User: The target is a ParE-like toxin domain-containing protein from Nitrospirota.

Target sequence: MTEIYTTATFDELFLELPKKIQTKAEEKTKLFKENPFNPILRTEKLHPRGYDVWSFRVDVHYRIVFKFTGKNTVEFRFIGHHNQIYDYNIFRE

Starting minibinder: SSSTITYYINGDGSSRLRIRPGTLSAYLALQSAKDAGKRHVIFPLELRTPRERAFYERMKPRVQELVAKAEADGLKVTIIDLSR

Predicted starting complex, target first:
Amino acid sequence: MTEIYTTATFDELFLELPKKIQTKAEEKTKLFKENPFNPILRTEKLHPRGYDVWSFRVDVHYRIVFKFTGKNTVEFRFIGHHNQIYDYNIFRE
Amino acid sequence: SSSTITYYINGDGSSRLRIRPGTLSAYLALQSAKDAGKRHVIFPLELRTPRERAFYERMKPRVQELVAKAEADGLKVTIIDLSR
């Protein structure tokens, strides 16, 4: 089971989402916790690949961006519309 | 008893050390407790700044909704404000 932590930025973005998307995110995160690479999630590594930053799909429009912080731990850094992913400081430590 | 899971919430601003009772964090903690057969979850809050308290107040209605659903499923939830 993957242990999931969230940043303050992620928490604020999540609170701003429509309730329907919040519910979908909860459902998809349950799948993610069991297996981050469940094919349904379409998990992919983002560029530049050297930063080891990843995303998975909440639905066709929304993504969660995360980073592995240990063998079985991840940090969620962004949630929002997929065209806004690179507008955020997702690579910053 | 082993029926209680306690989550520590560190309000020091380090995202890597914090598990906040926000909407997603609360959902994940409650689901994990349910899956493990626990009957009681304790959320200690450490709200050290006005910004942290304001954020909690914004998310509080959503947290209360998640708690109500968990209690309907037989899981007791206690939120303890350690900053008092």

Model: All structures and binding outcomes here are computed, not measured experimentally.

User: How does the binder fare with R20K, L24K and R58A?

Model: It ranks lower, with no reliable pose. Originally, R20 pairs with target D11, R58 touches target L15, and L24 nestles against target F10, F14, E26, T29 and F76. Putting lysine into that largely hydrophobic patch is a plausible cause, though the mutations aren't separated.

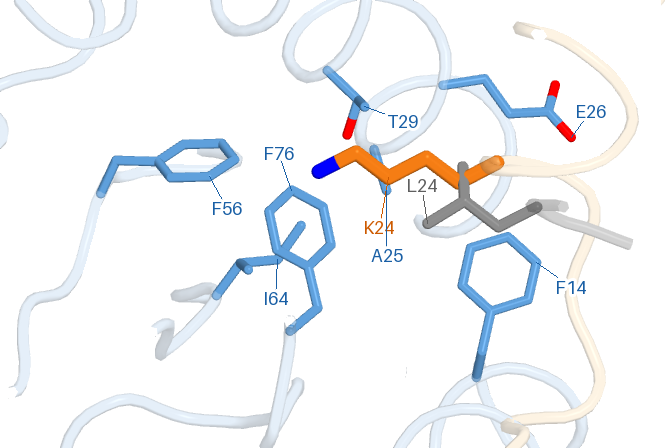
L24K overlaid on the earlier pose near target F14, T29 and F76, with the old side chain gray, the new orange and target residues blue. Only one of the repeated predictions is pictured each time, with dashes for its possible hydrogen bonds; only those that persist from model to model count as bonds in the text.

User: What about R20L with L66M?

Model: The ranking holds roughly level, so the working design stays. Strand residue R20 gives up its salt bridge to target D11 and backbone hydrogen bonds to T6 and T7, while M66 makes no lasting contact. Binder R62 also loses its bridge to target E26 but escapes like-charged K19, which may compensate.

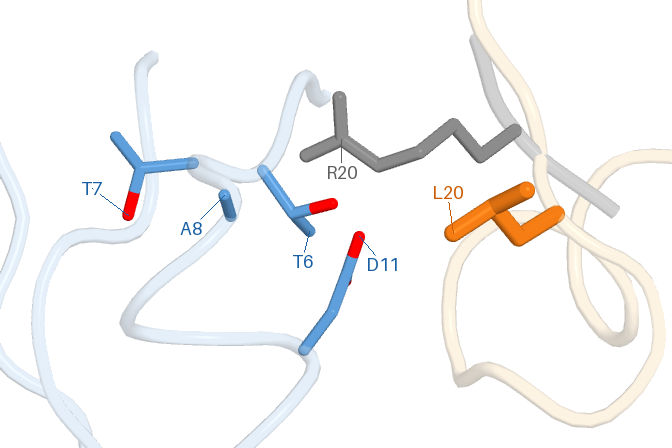
R20L beside target T6, T7, A8 and D11.

User: And Y27R alone?

Model: That candidate ranks lower and has no dependable placement. Y27, in the binder's first helix, lies against target E26. Arginine could in principle pair with that glutamate, but the aromatic ring's packing apparently matters more.

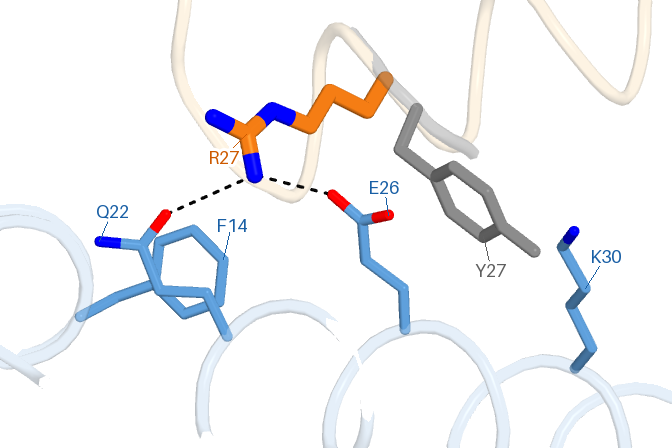
Y27R near target F14, Q22, E26 and K30.

User: What do I19V and E65R do?

Model: They rank lower, leaving the pose uncertain. Binder I19 has no consistent target contact, but E65, in the second helix, forms a salt bridge with target K19. Reversing its charge probably replaces attraction with repulsion.

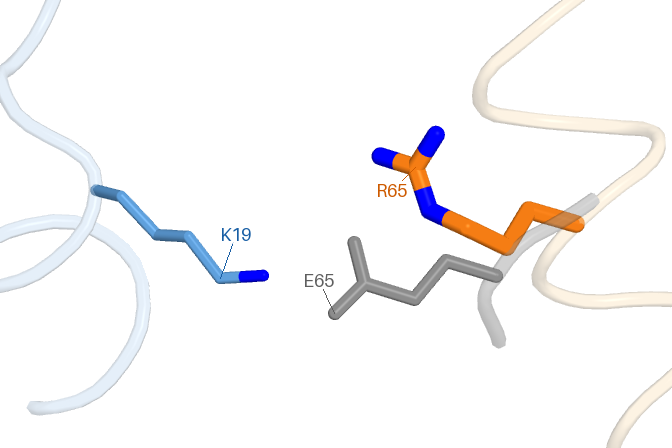
E65R beside target K19.

User: How about R16H and L24A?

Model: The pair ranks lower, without a trustworthy pose. Binder loop residue R16 only grazes target Y5, so the likelier cause is alanine being too small to fill L24's place against target F10, F14 and F76.

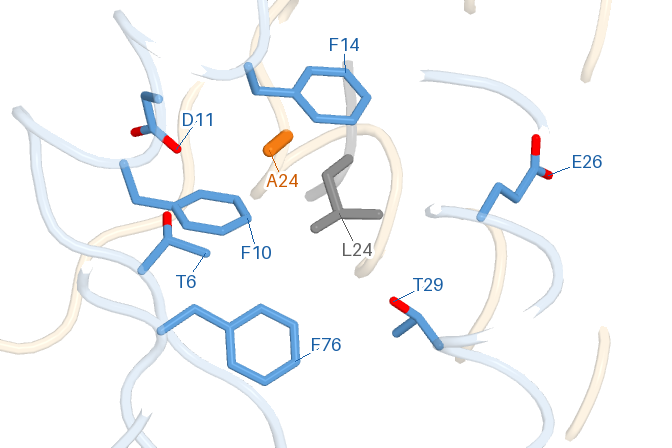
L24A among target F10, F14, T29 and F76.

User: What happens with E65A and L66E?

Model: This ranks lower, and no clear pose emerges. Alanine cannot keep the bridge to target K19, and binder position 66, which brushes target E26, now carries the same charge as that neighbor. Either could hurt.

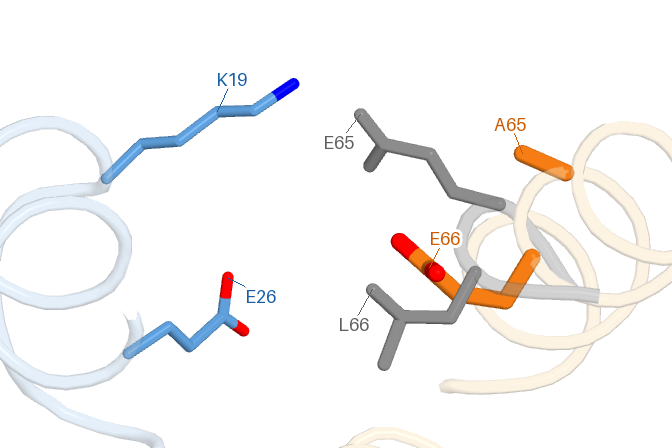
E65A and L66E with target K19 and E26.

User: And Q31E?

Model: It ranks higher and becomes the working design. The glutamine, in the first helix, scarcely reaches target K30. Glutamate is similar in size but negatively charged, and forms a salt bridge with that lysine, which likely explains the gain.

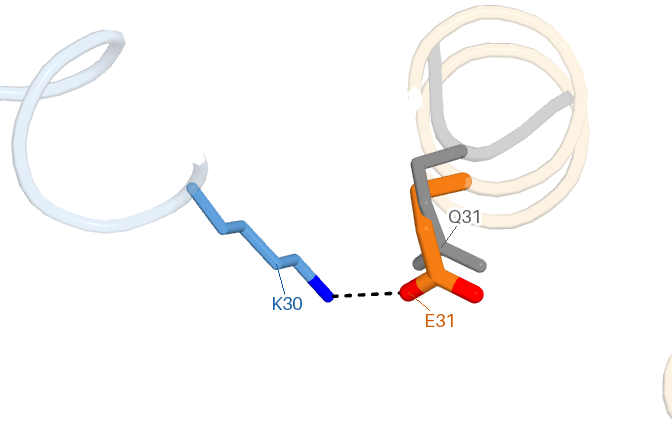
Q31E beside target K30.

User: What comes of G13S with T23V?

Model: This candidate ranks far higher, and both mutations are kept. Binder T23 only skims target F14, L15 and Q22, whereas V23 settles against F14. Exchanging a hydroxyl for a methyl plausibly suits that aromatic surface. Binder R62 also gains packing on target Q22, while R58 loses a bridge to target E12. Loop position 13 makes no steady contact either way, but its share cannot be separated.

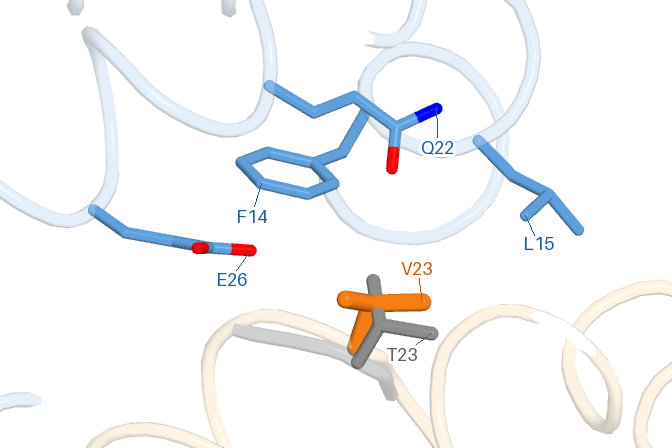
T23V near target F14, L15, Q22 and E26.

User: How do L24K and L28I compare?

Model: They rank far lower, with no credible pose. Lysine again puts charge into the patch around target F14 and F76. Binder L28 rests on target I4 and T29, where isoleucine's different branching might also fit poorly.

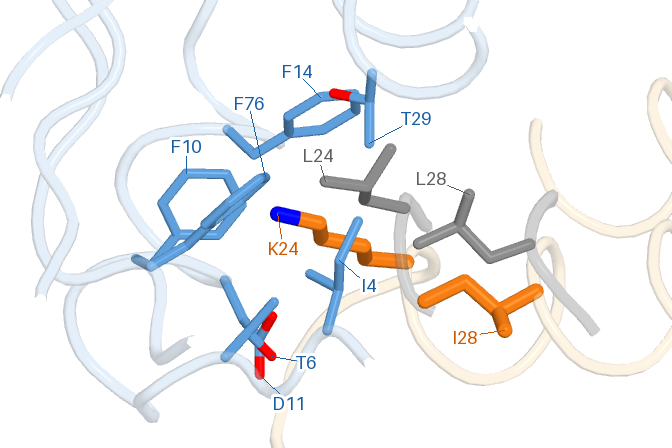
L24K and L28I overlaid on the earlier pose, near target I4, F14, T29 and F76.

User: What about R62E?

Model: On its own, it ranks far lower. R62, in the second helix, packs against target K19 and Q22, hydrogen bonds to Q22 and pairs with E26. Glutamate trades these for a bridge to K19. Since losing the E26 bridge was tolerated earlier, the lost Q22 contacts or a negative charge near E26 may matter more.

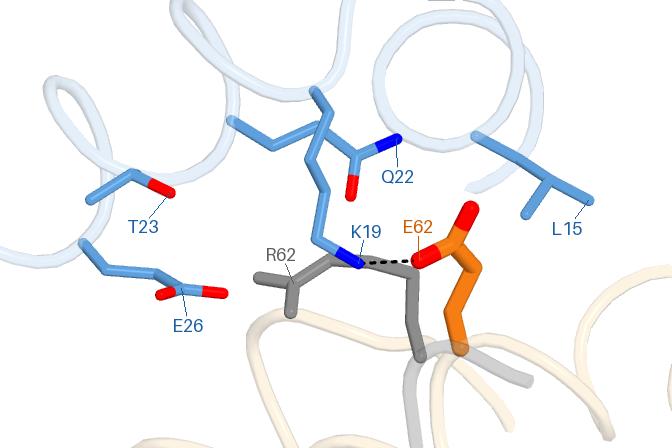
R62E among target K19, Q22, T23 and E26.

User: And L24P, L28I and E65P together?

Model: The combination ranks far lower and cannot be placed reliably. It alters the leucines facing target F14 and I4 and removes the partner of target K19. Proline lacks a backbone amide hydrogen, so both binder helices may also be disrupted.

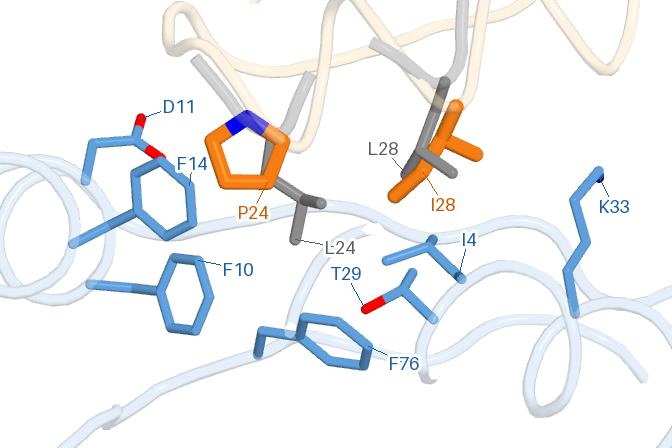
L24P and L28I near target I4, F10, F14 and F76.

User: What do R16K, S32D and P44A give?

Model: They rank higher and all join the working design. Binder S32 hardly meets target K33, but aspartate forms a salt bridge with it. Binder E31 gains packing on target K30, D35 pairs with K30, and R58 regains target E12. Better charge matching may help, although K16 and A44, without steady target contacts, could act through the fold.

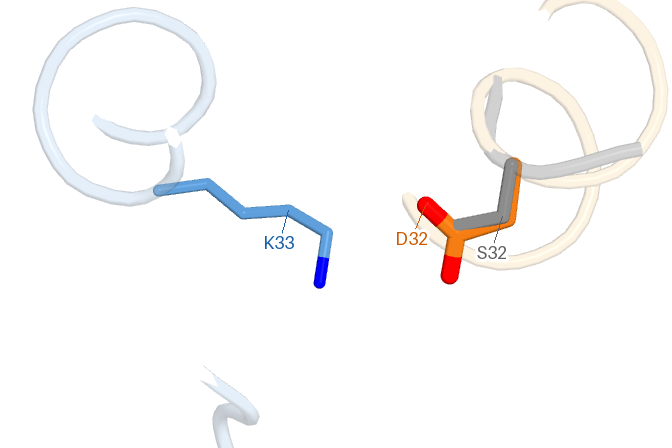
S32D beside target K33.

User: How about D35M with M59F?

Model: That ranks lower. Binder position 35 exchanges its bridge to target K30 for packing on target M1. F59 spreads beyond target L15 onto D11 and E12, while binder F55 loses D11 and L15, and R58 loses L15. The bulkier ring seems to crowd its neighbors, though D35M may contribute.

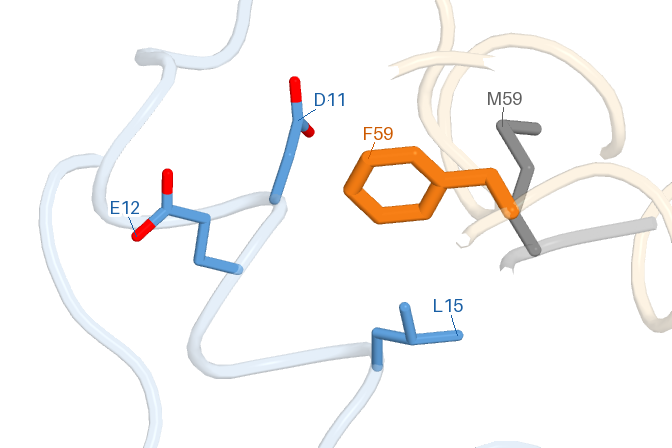
M59F near target D11, E12 and L15.

User: And F55K with R58Y?

Model: This pair ranks far lower. Binder F55 covers target D11, E12 and L15, while lysine merely grazes A8. Y58 still touches target L15 but cannot keep the E12 salt bridge. An earlier candidate improved despite losing that bridge, so the missing phenylalanine is the stronger suspect.

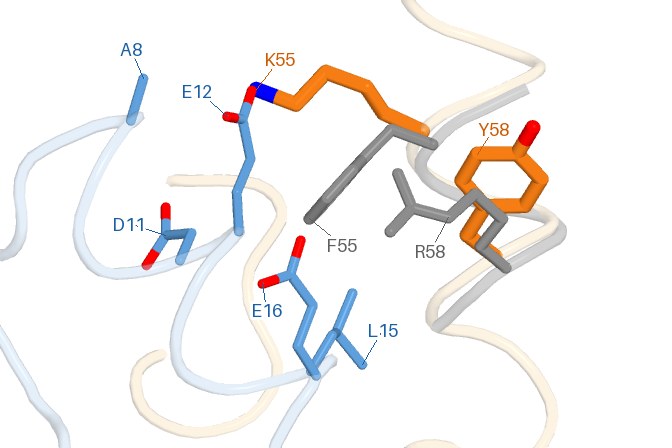
F55K and R58Y facing target A8, D11, E12 and L15.

User: What happens with L28R and R62G?

Model: The candidate ranks far lower, its pose unresolved. Arginine brings charge to L28's spot on target I4 and T29, near K30 and K33. Glycine removes the side chain serving target Q22 and E26 and may loosen the helix. Both could contribute.

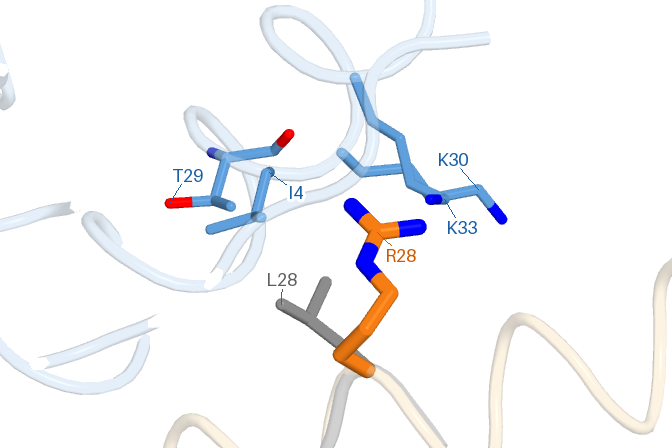
L28R overlaid on the earlier pose, near target I4, T29, K30 and K33.

User: And D32E?

Model: It ranks about the same, and D32 stays. The longer glutamate loses the bridge to target K33, and binder D35 loses its bridge to K30. Those particular pairings therefore look dispensable, and overall negative charge may be enough here.

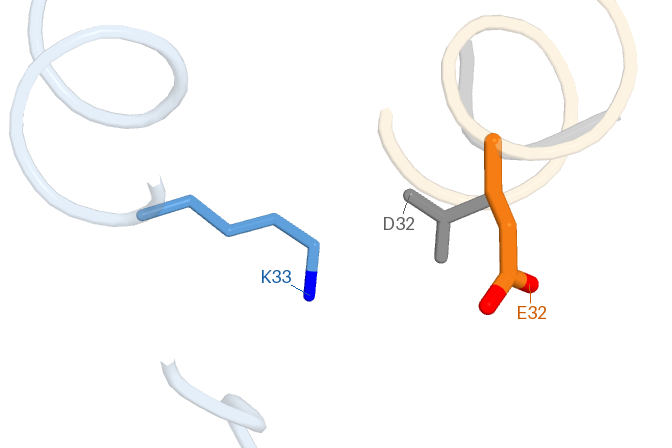
D32E beside target K33.

User: What about P21K, V23M and E65W?

Model: Together they rank far lower. Binder M23 still packs on target F14, but W65 loses the K19 bridge and only brushes target T23. Loop position 21 loses its slight contact with target D11, and binder R20 lets go of T7, A8 and D11. No single cause can be isolated.

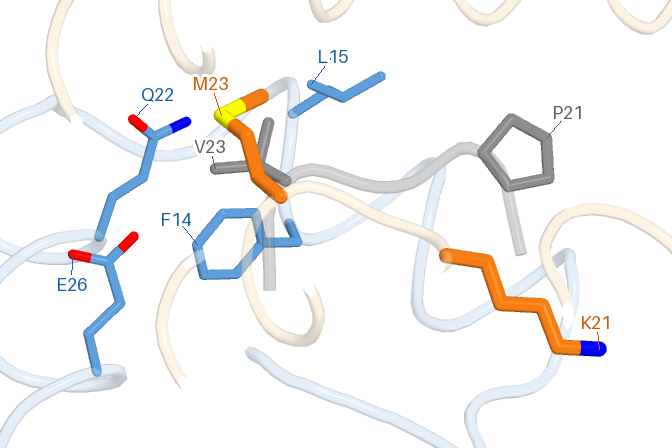
V23M and P21K with target F14, L15, Q22 and E26.

User: Which design comes out best overall?

Model: The working design carrying G13S, R16K, T23V, Q31E, S32D and P44A. It ranks far higher than the start, with a confidently predicted interface.

Final sequence: SSSTITYYINGDSSSKLRIRPGVLSAYLALEDAKDAGKRHVIFALELRTPRERAFYERMKPRVQELVAKAEADGLKVTIIDLSR

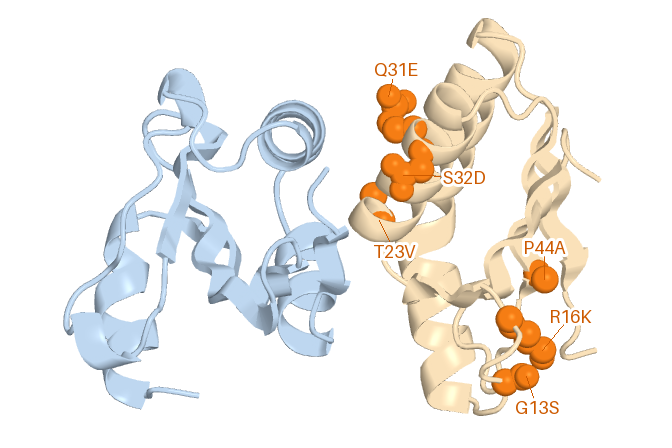
The final complex, with the target pale blue, the binder pale orange and side chains that differ from the start as orange spheres.

User: What does this target want from a binder?

Model: The predictions favor a hydrophobic center on the binder's first helix: L24 against target F10, F14 and F76, a compact V23 on F14, L28 on I4 and T29, and aromatic Y27 over E26. On the second helix, they favor F55 and flexible M59 around target L15.

Around that center, they favor complementary charges: binder E31, with acidic neighbors at 32 and 35, facing target K30 and K33; R62 reaching Q22 and E26; and E65 facing K19. Binder R20 appears more negotiable.

Single mutations give the clearest support for Y27, E31 and R62, while the other preferences rest largely on combined changes. The predictions argue against charge at 24, 28 or 55, shrinking L24, extra bulk at 59, prolines within the helices, and reversing the charge at 62 or 65.